# Nanobody substitutions against clostridial BamE

The target is the outer membrane protein assembly factor BamE from Clostridia: MKEFVWKHKKLTVIGFAILFFFSRNIIIHTFSTEKWEKYPENRVDMVDDLLEKNELLGMTKQEVFLLLGQPTENAYFKTENNMVYYLGPERGLIRIDSEWLVLEIQENRVSKVDICRD

The starting nanobody, numbered sequentially along its chain, is: EVQLVESGGGLVQPGGSLRLSCAASGRTSSIRSMAWFRQAPGQEREFVAGILWKTGASLYADSVRGRFTNSRDNSKNTLYLQMNSLRAEDTAVYYCAAVESGDLDDVKDVDSWDYWGQGTLVTVSS

Here is the predicted structure of the unmutated complex.
């Protein structure tokens, strides 16, 4: 009886630890405008969720500004006709470069969405 | 045409709360975004908060971030502004704005918005 209870407590603790890690992972990877503006270094963790839940193609610059806030100033990929957002250090084990979201604009609308590394 | 009517303004003590409403009527299916602006006496109309209507994503002016919250009720075509921790500098006439197109790229520019309400007065005074 006591060893059976002890094994069930151990399995229960392991189960909660697994649920905690999965719940934390979901929170980290879920996009929101608040997290995006507050944590620019962590945008790489939520950009896939952003793109899955939001069809950026066809959005106006005003709508992109409301969704993502101010584009990154002095961005490496900036051109006359795009909006560029810093995403943070590149994903992977060796994180030397940075990742960037690059939105090409035609006629005040997003015409192309790219993720670029510098 | 879209008509916007604000309500919920009033007198409140510092640290208090108010909830503003902006009811949209008319051709509301064409609305892409809505916003709150405010104008204190002798000041220019300034951006407070904006919302992308399709998703509910909201952008806030730095002066109100963390204190004010946008929300929307699509079934009532109504934009809400929950204002908490109110301060004397929040005293202003609050205007609701809406846009059908996105021809301009500066959400803080009053010329970016197609429709305006008549305003509701918020006074924060002890």

All structures and effects described here are computed predictions, plausible but untested by experiment.

## 1. Lys108Tyr

Lys108, in the binder's CDR3, has no consistent contact with the target. With tyrosine there, predicted affinity rises. The new ring rests against target Phe65, probably burying exposed hydrophobic surface. This candidate becomes the template for further substitutions.

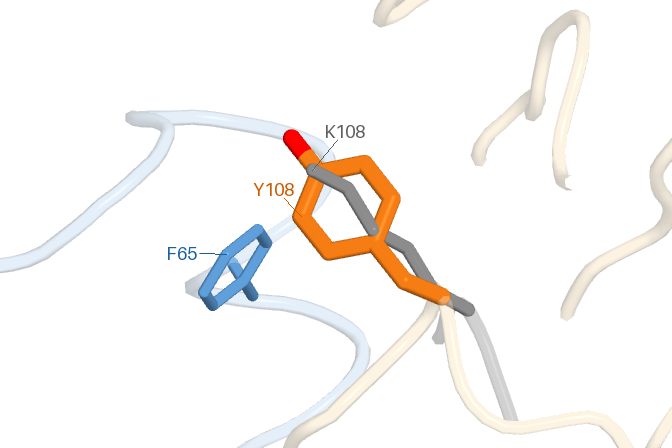
Lys108Tyr beside target Phe65, with the old side chain gray, the new one orange and the target blue. Each close-up shows one of several predicted models, with close polar atoms joined by dashes; the text follows the consensus of the predictions, so the two can differ.

## 2. Arg32Tyr + Ser33Gly + Ser58Asp

In CDR1, Arg32 forms a salt bridge with target Glu63, though it also lies near the target's positive Arg109. Ser33 grazes target Glu63 and Leu66, and CDR2's Ser58 grazes target Thr33 and Leu66. The modeled combination appears to impair binding severely, leaving no reliable pose. Losing the salt bridge is one plausible cause.

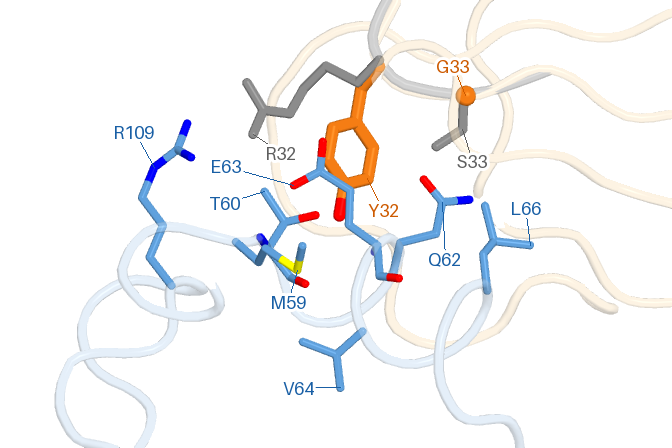
Arg32Tyr and Ser33Gly, overlaid on the earlier pose, near target Gln62, Glu63, Leu66 and Arg109.

## 3. Ser112Pro + Trp113Phe

Both CDR3 residues only brush target Gln62. Versus the template, this candidate is probably a far weaker binder, and it cannot be placed with confidence. Such light contacts do not explain the loss; the loop's shape may be disturbed.

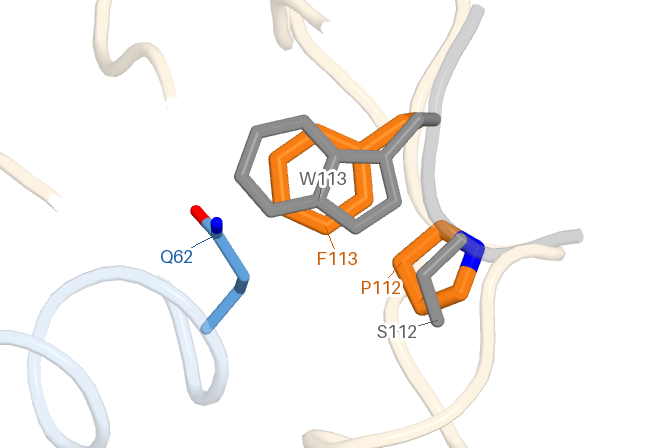
Ser112Pro and Trp113Phe near target Gln62.

## 4. Ser33Ile + Ser101Thr + Val107Ser

Ser33 is at the fringe of target Glu63 and Leu66, and CDR3's Ser101 just reaches target Thr60 and Asn108. Val107 nestles against the target helix at Gln62, Phe65 and Leu66. Predicted affinity falls sharply, with no dependable pose. Serine would cover that largely hydrophobic patch poorly, although the other substitutions may share responsibility.

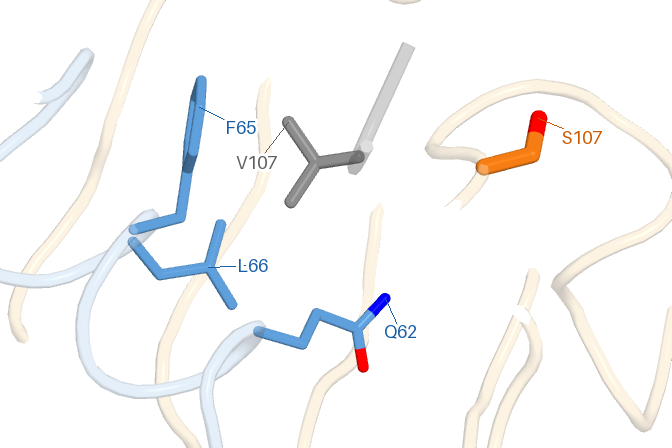
Val107Ser, overlaid on the earlier pose, beside target Gln62, Phe65 and Leu66.

## 5. Ser33Thr

This adds a methyl group to the serine that skims target Glu63 and Leu66. In the model, it appears to impair binding. Thr33 hydrogen-bonds to target Gln62 and leans on Leu66, so the contacts do not explain the decline.

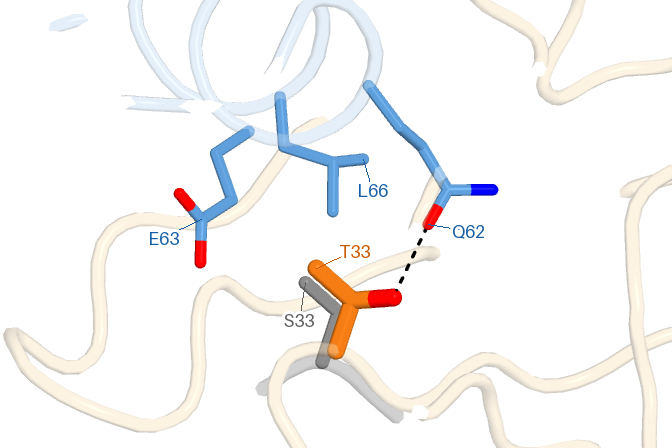
Ser33Thr among target Gln62, Glu63 and Leu66.

## 6. Arg32Tyr + Leu59Lys + Ser101Tyr

Arg32 pairs with target Glu63, CDR2's Leu59 covers target Phe65 and Leu66, and Ser101 grazes target Thr60 and Asn108. Against the template, this is probably a much weaker binder, and its placement is uncertain. Removing a salt bridge and bringing charge onto a hydrophobic patch could both be costly.

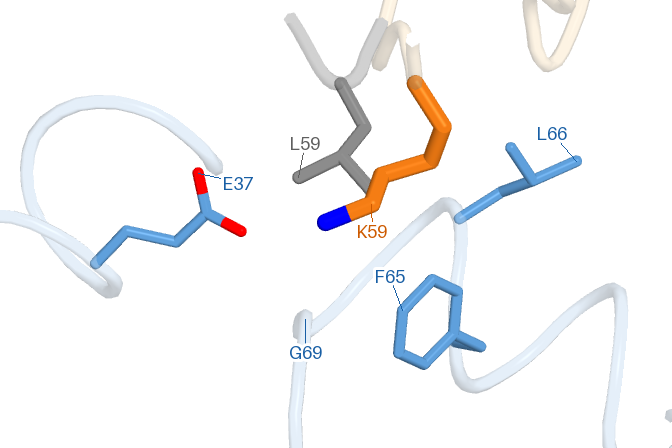
Leu59Lys near target Glu37, Phe65 and Leu66.

## 7. Gly50Phe + Thr55His + Gly102Leu

In CDR2, Gly50 and Thr55 lightly touch target Leu66 and Asn54, respectively. The backbone of CDR3's Gly102 hydrogen-bonds to target Asn108. Computed affinity drops steeply, and no convincing pose emerges. Bulky side chains in place of the glycines may crowd the interface or distort the loops.

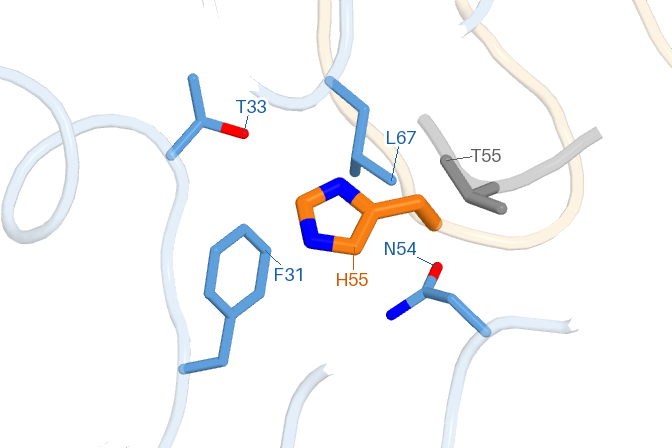
Thr55His near target Phe31, Thr33, Asn54 and Leu67.

## 8. Ser101Asp + Ser112Gly

Ser101 makes only glancing contact with target Thr60 and Asn108, as Ser112 does with target Gln62. Modeled together, the substitutions appear to enhance binding, and both enter the template.

Asp101 hydrogen-bonds to target Asn108 and forms a salt bridge with Arg109. The Gly112 backbone bonds to target Gln62, against which binder Trp113 now settles. These gains seem to outweigh the loss of binder Asp103's bond to Asn108 and binder Val107's contact with Gln62, though neither substitution can be credited alone.

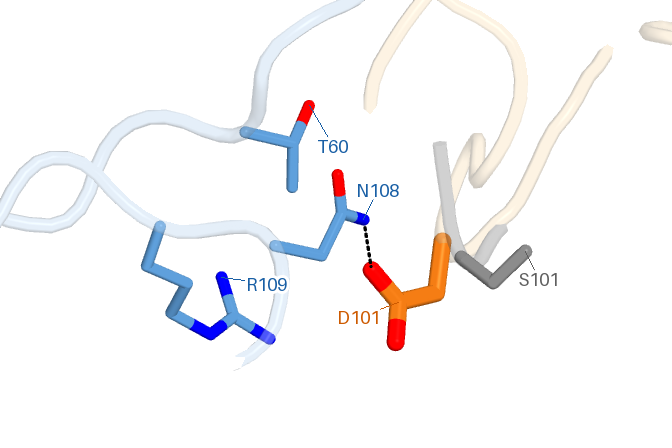
Ser101Asp beside target Thr60, Asn108 and Arg109.

## 9. Ser33Thr + Leu52Asn + Leu104Met

Ser33 skims target Gln62, Glu63 and Leu66. CDR2's Leu52 lies against target Glu63 and Leu67, while CDR3's Leu104 just reaches target Gln62. Versus the template, this is probably the stronger binder, and it is carried forward.

Thr33 hydrogen-bonds to target Gln62 and fits against Glu63 and Leu66. Asn52 bonds to the target's Glu63 backbone, and flexible Met104 spreads across target Lys61, Phe65 and Pro71. Binder Arg32 gains a bond to the target's Gly58 backbone, while framework Arg65 loses its salt bridge with target Glu37. Since Ser33Thr was unfavorable alone, either its effect depends on its surroundings or its companions compensate.

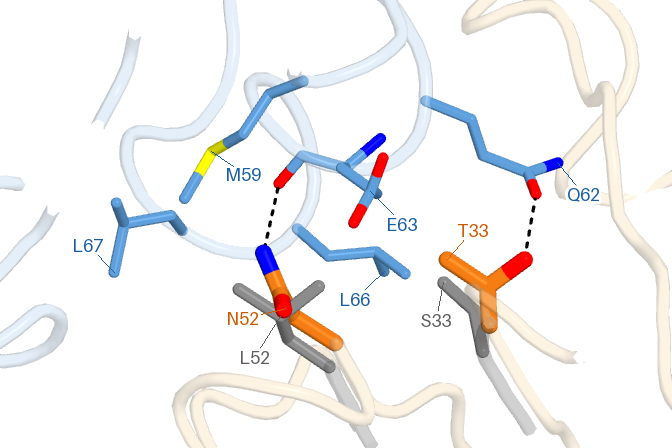
Ser33Thr and Leu52Asn near target Gln62, Glu63, Leu66 and Leu67.

## 10. Thr55Phe + Gly102Asn + Asp106Glu

Thr55 rests on target Leu67, the Gly102 backbone bonds to target Gln62 and Asn108, and CDR3's Asp106 brushes Gln62. Predicted affinity goes down. Phe55 meets target Asn54 and Met59 instead, and Glu106 reaches target Phe65. Asn102 keeps only the Asn108 bond, and binder Met104 leaves target Lys61 and Phe65, suggesting a less snug CDR3.

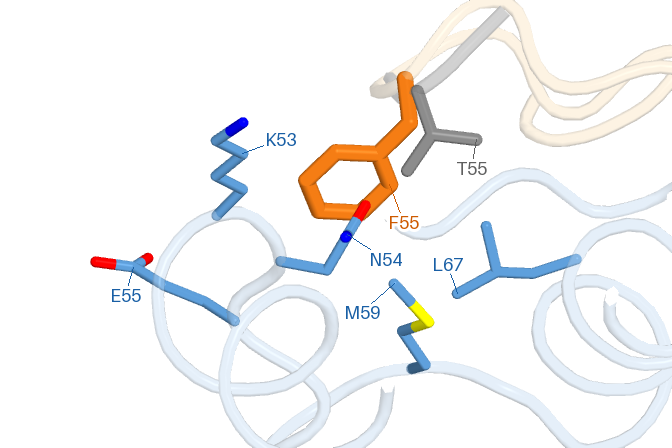
Thr55Phe near target Asn54, Met59 and Leu67.

## 11. Asn52Tyr

Asn52 sits against target Glu63 and hydrogen-bonds to its backbone. The modeled tyrosine appears to impair binding greatly. It contacts target Met59 and Glu63 but lacks the backbone bond. Binder Arg32 and Asp101 also lose their bonds to target Gly58 and Asn108, respectively. Leucine was accommodated here earlier, so the ring's bulk probably matters, shifting the binder's seating.

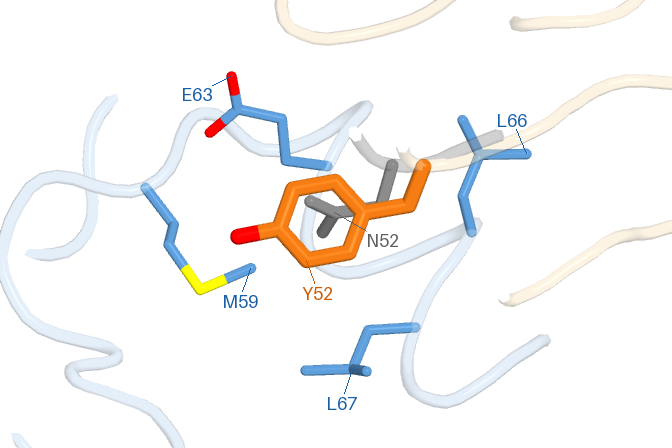
Asn52Tyr near target Met59, Glu63, Leu66 and Leu67.

## 12. Leu59Phe + Asp101Met + Asp103Asn

Leu59 covers target Phe65 and Leu66. Asp101 engages target Asn108 and Arg109, while Asp103 pairs with target Lys61 and bonds through its backbone to Gln62. Relative to the template, this is probably a far weaker binder, with no trustworthy pose. Neutralizing both aspartates is a likely cause, though the larger Phe59 may contribute.

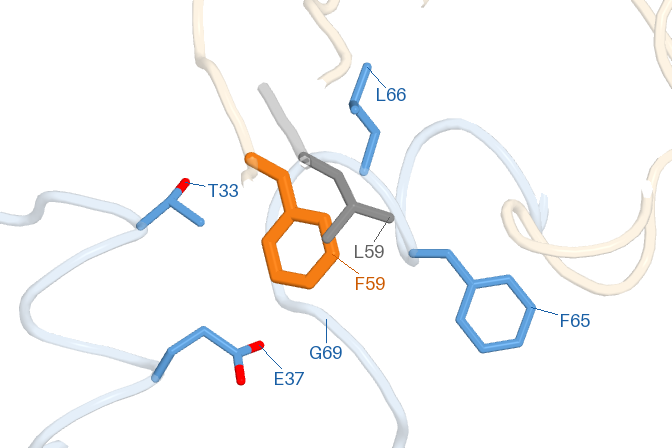
Leu59Phe near target Glu37, Phe65 and Leu66.

## 13. Leu59Ile + Val99Ala + Glu100Asp

Leu59 lies on target Phe65 and Leu66, while CDR3's Val99 and Glu100 graze target Gln62 and Thr60, respectively. Predicted affinity goes up, making this the template.

Ile59 keeps the same partners, and Ala99 and Asp100 stay peripheral, the latter now also brushing target Arg109. Elsewhere, binder Arg32 reaches target Thr60, binder Met104 reaches target Met83, and the Asp101 backbone bonds to target Asn108, although binder Asp103 loses its Gln62 bond. The benefit may come indirectly, from better seating of the loops.

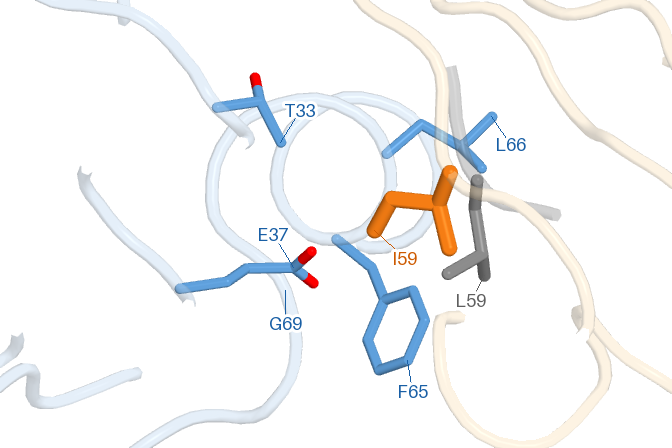
Leu59Ile near target Glu37, Phe65 and Leu66.

## 14. Thr33Met + Asn52Leu + Ile59Leu

Thr33 and Asn52 hydrogen-bond to target Gln62 and the Glu63 backbone, respectively, and Ile59 covers target Phe65 and Leu66. This combination appears to impair binding severely in the model, which finds no reliable pose. Both leucines occurred in earlier templates, so suspicion falls on the long Met33, or on losing both polar side chains together.

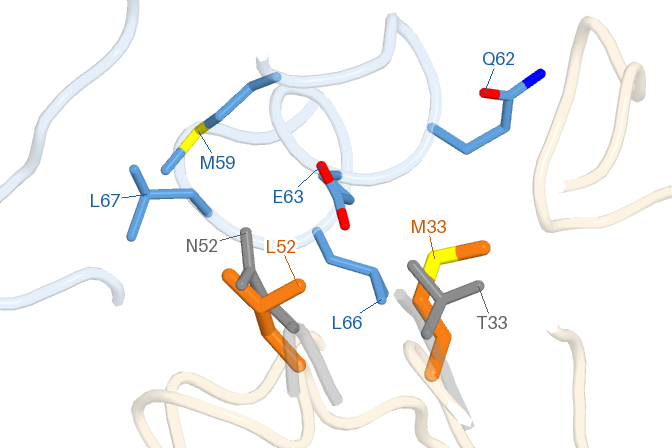
Thr33Met and Asn52Leu near target Gln62, Glu63, Leu66 and Leu67.

## 15. Arg32Ser + Ile51Arg + Asp101Tyr

Arg32 engages target Gly58, Thr60 and Glu63, CDR2's Ile51 grazes target Leu66, and Asp101 holds target Asn108 and Arg109. Versus the template, this is probably the weaker binder.

Ser32 merely touches target Glu63, and Arg51 stays peripheral. Tyr101 lies against target Asn108 and bonds to the Glu107 backbone. That seems inadequate compensation for the salt bridges lost at binder positions 32, 101 and 103.

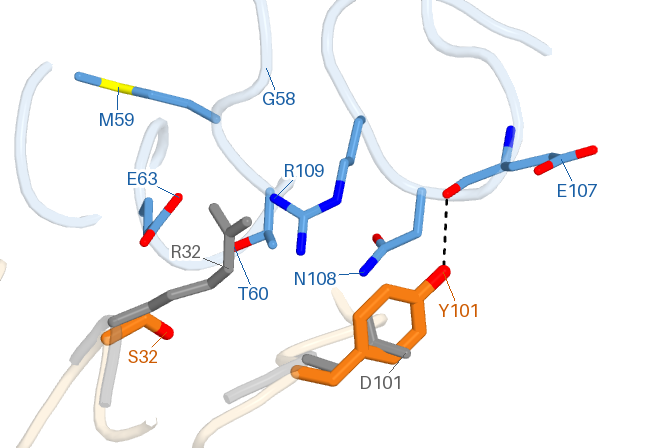
Arg32Ser and Asp101Tyr near target Glu63, Glu107, Asn108 and Arg109.

## 16. Arg32Ala + Asp101Ser + Gly102Tyr

Arg32 and Asp101 pair with target Glu63 and Arg109, respectively, and the Gly102 backbone bonds to target Gln62 and Asn108. Computed affinity falls a long way, and the pose is unresolved. Both salt bridges are forfeited, and tyrosine may not fit where glycine approaches so closely.

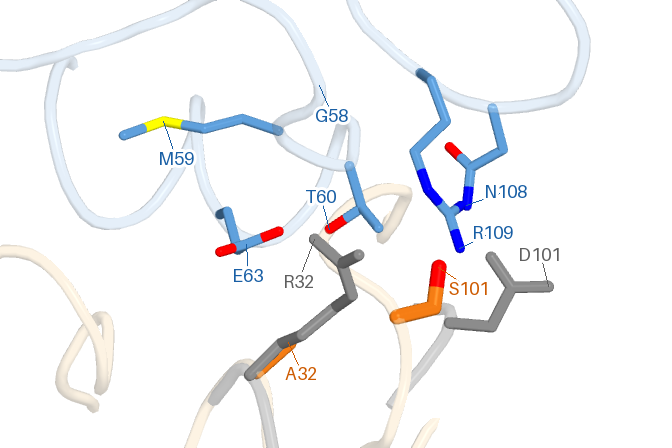
Arg32Ala and Asp101Ser, overlaid on the earlier pose, near target Gly58, Glu63, Asn108 and Arg109.

## The resulting design

Candidate 13 is the best overall, with a confidently modeled interface and far better predicted binding than the starting nanobody. It carries Ser33Thr + Leu52Asn + Leu59Ile + Val99Ala + Glu100Asp + Ser101Asp + Leu104Met + Lys108Tyr + Ser112Gly.

Its sequence is: EVQLVESGGGLVQPGGSLRLSCAASGRTSSIRTMAWFRQAPGQEREFVAGINWKTGASIYADSVRGRFTNSRDNSKNTLYLQMNSLRAEDTAVYYCAAADDGDMDDVYDVDGWDYWGQGTLVTVSS

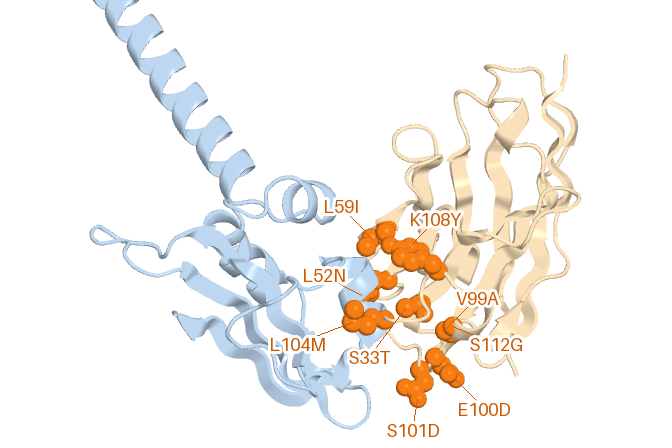
The final complex, with the target pale blue, the binder pale orange and side chains that differ from the start as orange spheres.

## What this target wants

The predictions favor hydrophobic cover over the target's helical Phe65 and Leu66, supplied by binder Ile59, Met104, Val107 and Tyr108. Only the tyrosine's benefit is shown in isolation. Binder Thr55 and Ala57 cover neighboring Leu67.

Around that patch, they favor complementary charges: binder Arg32 against target Glu63, Asp101 against Arg109, Asp103 against Lys61, and Arg65 against Glu37. Compact polar residues at binder positions 33 and 52 bond to target Gln62 and Glu63, although Thr33 is favored only in combination. Glycines at binder positions 102 and 112 offer backbone bonds to Gln62, with Gly102 also reaching target Asn108.

The clearest thing to avoid is tyrosine at binder position 52. On evidence from combined substitutions, the predictions also disfavor removing the charges at 32, 101 or 103, enlarging Gly102, placing large side chains at 33, and putting polar residues at 59 or 107.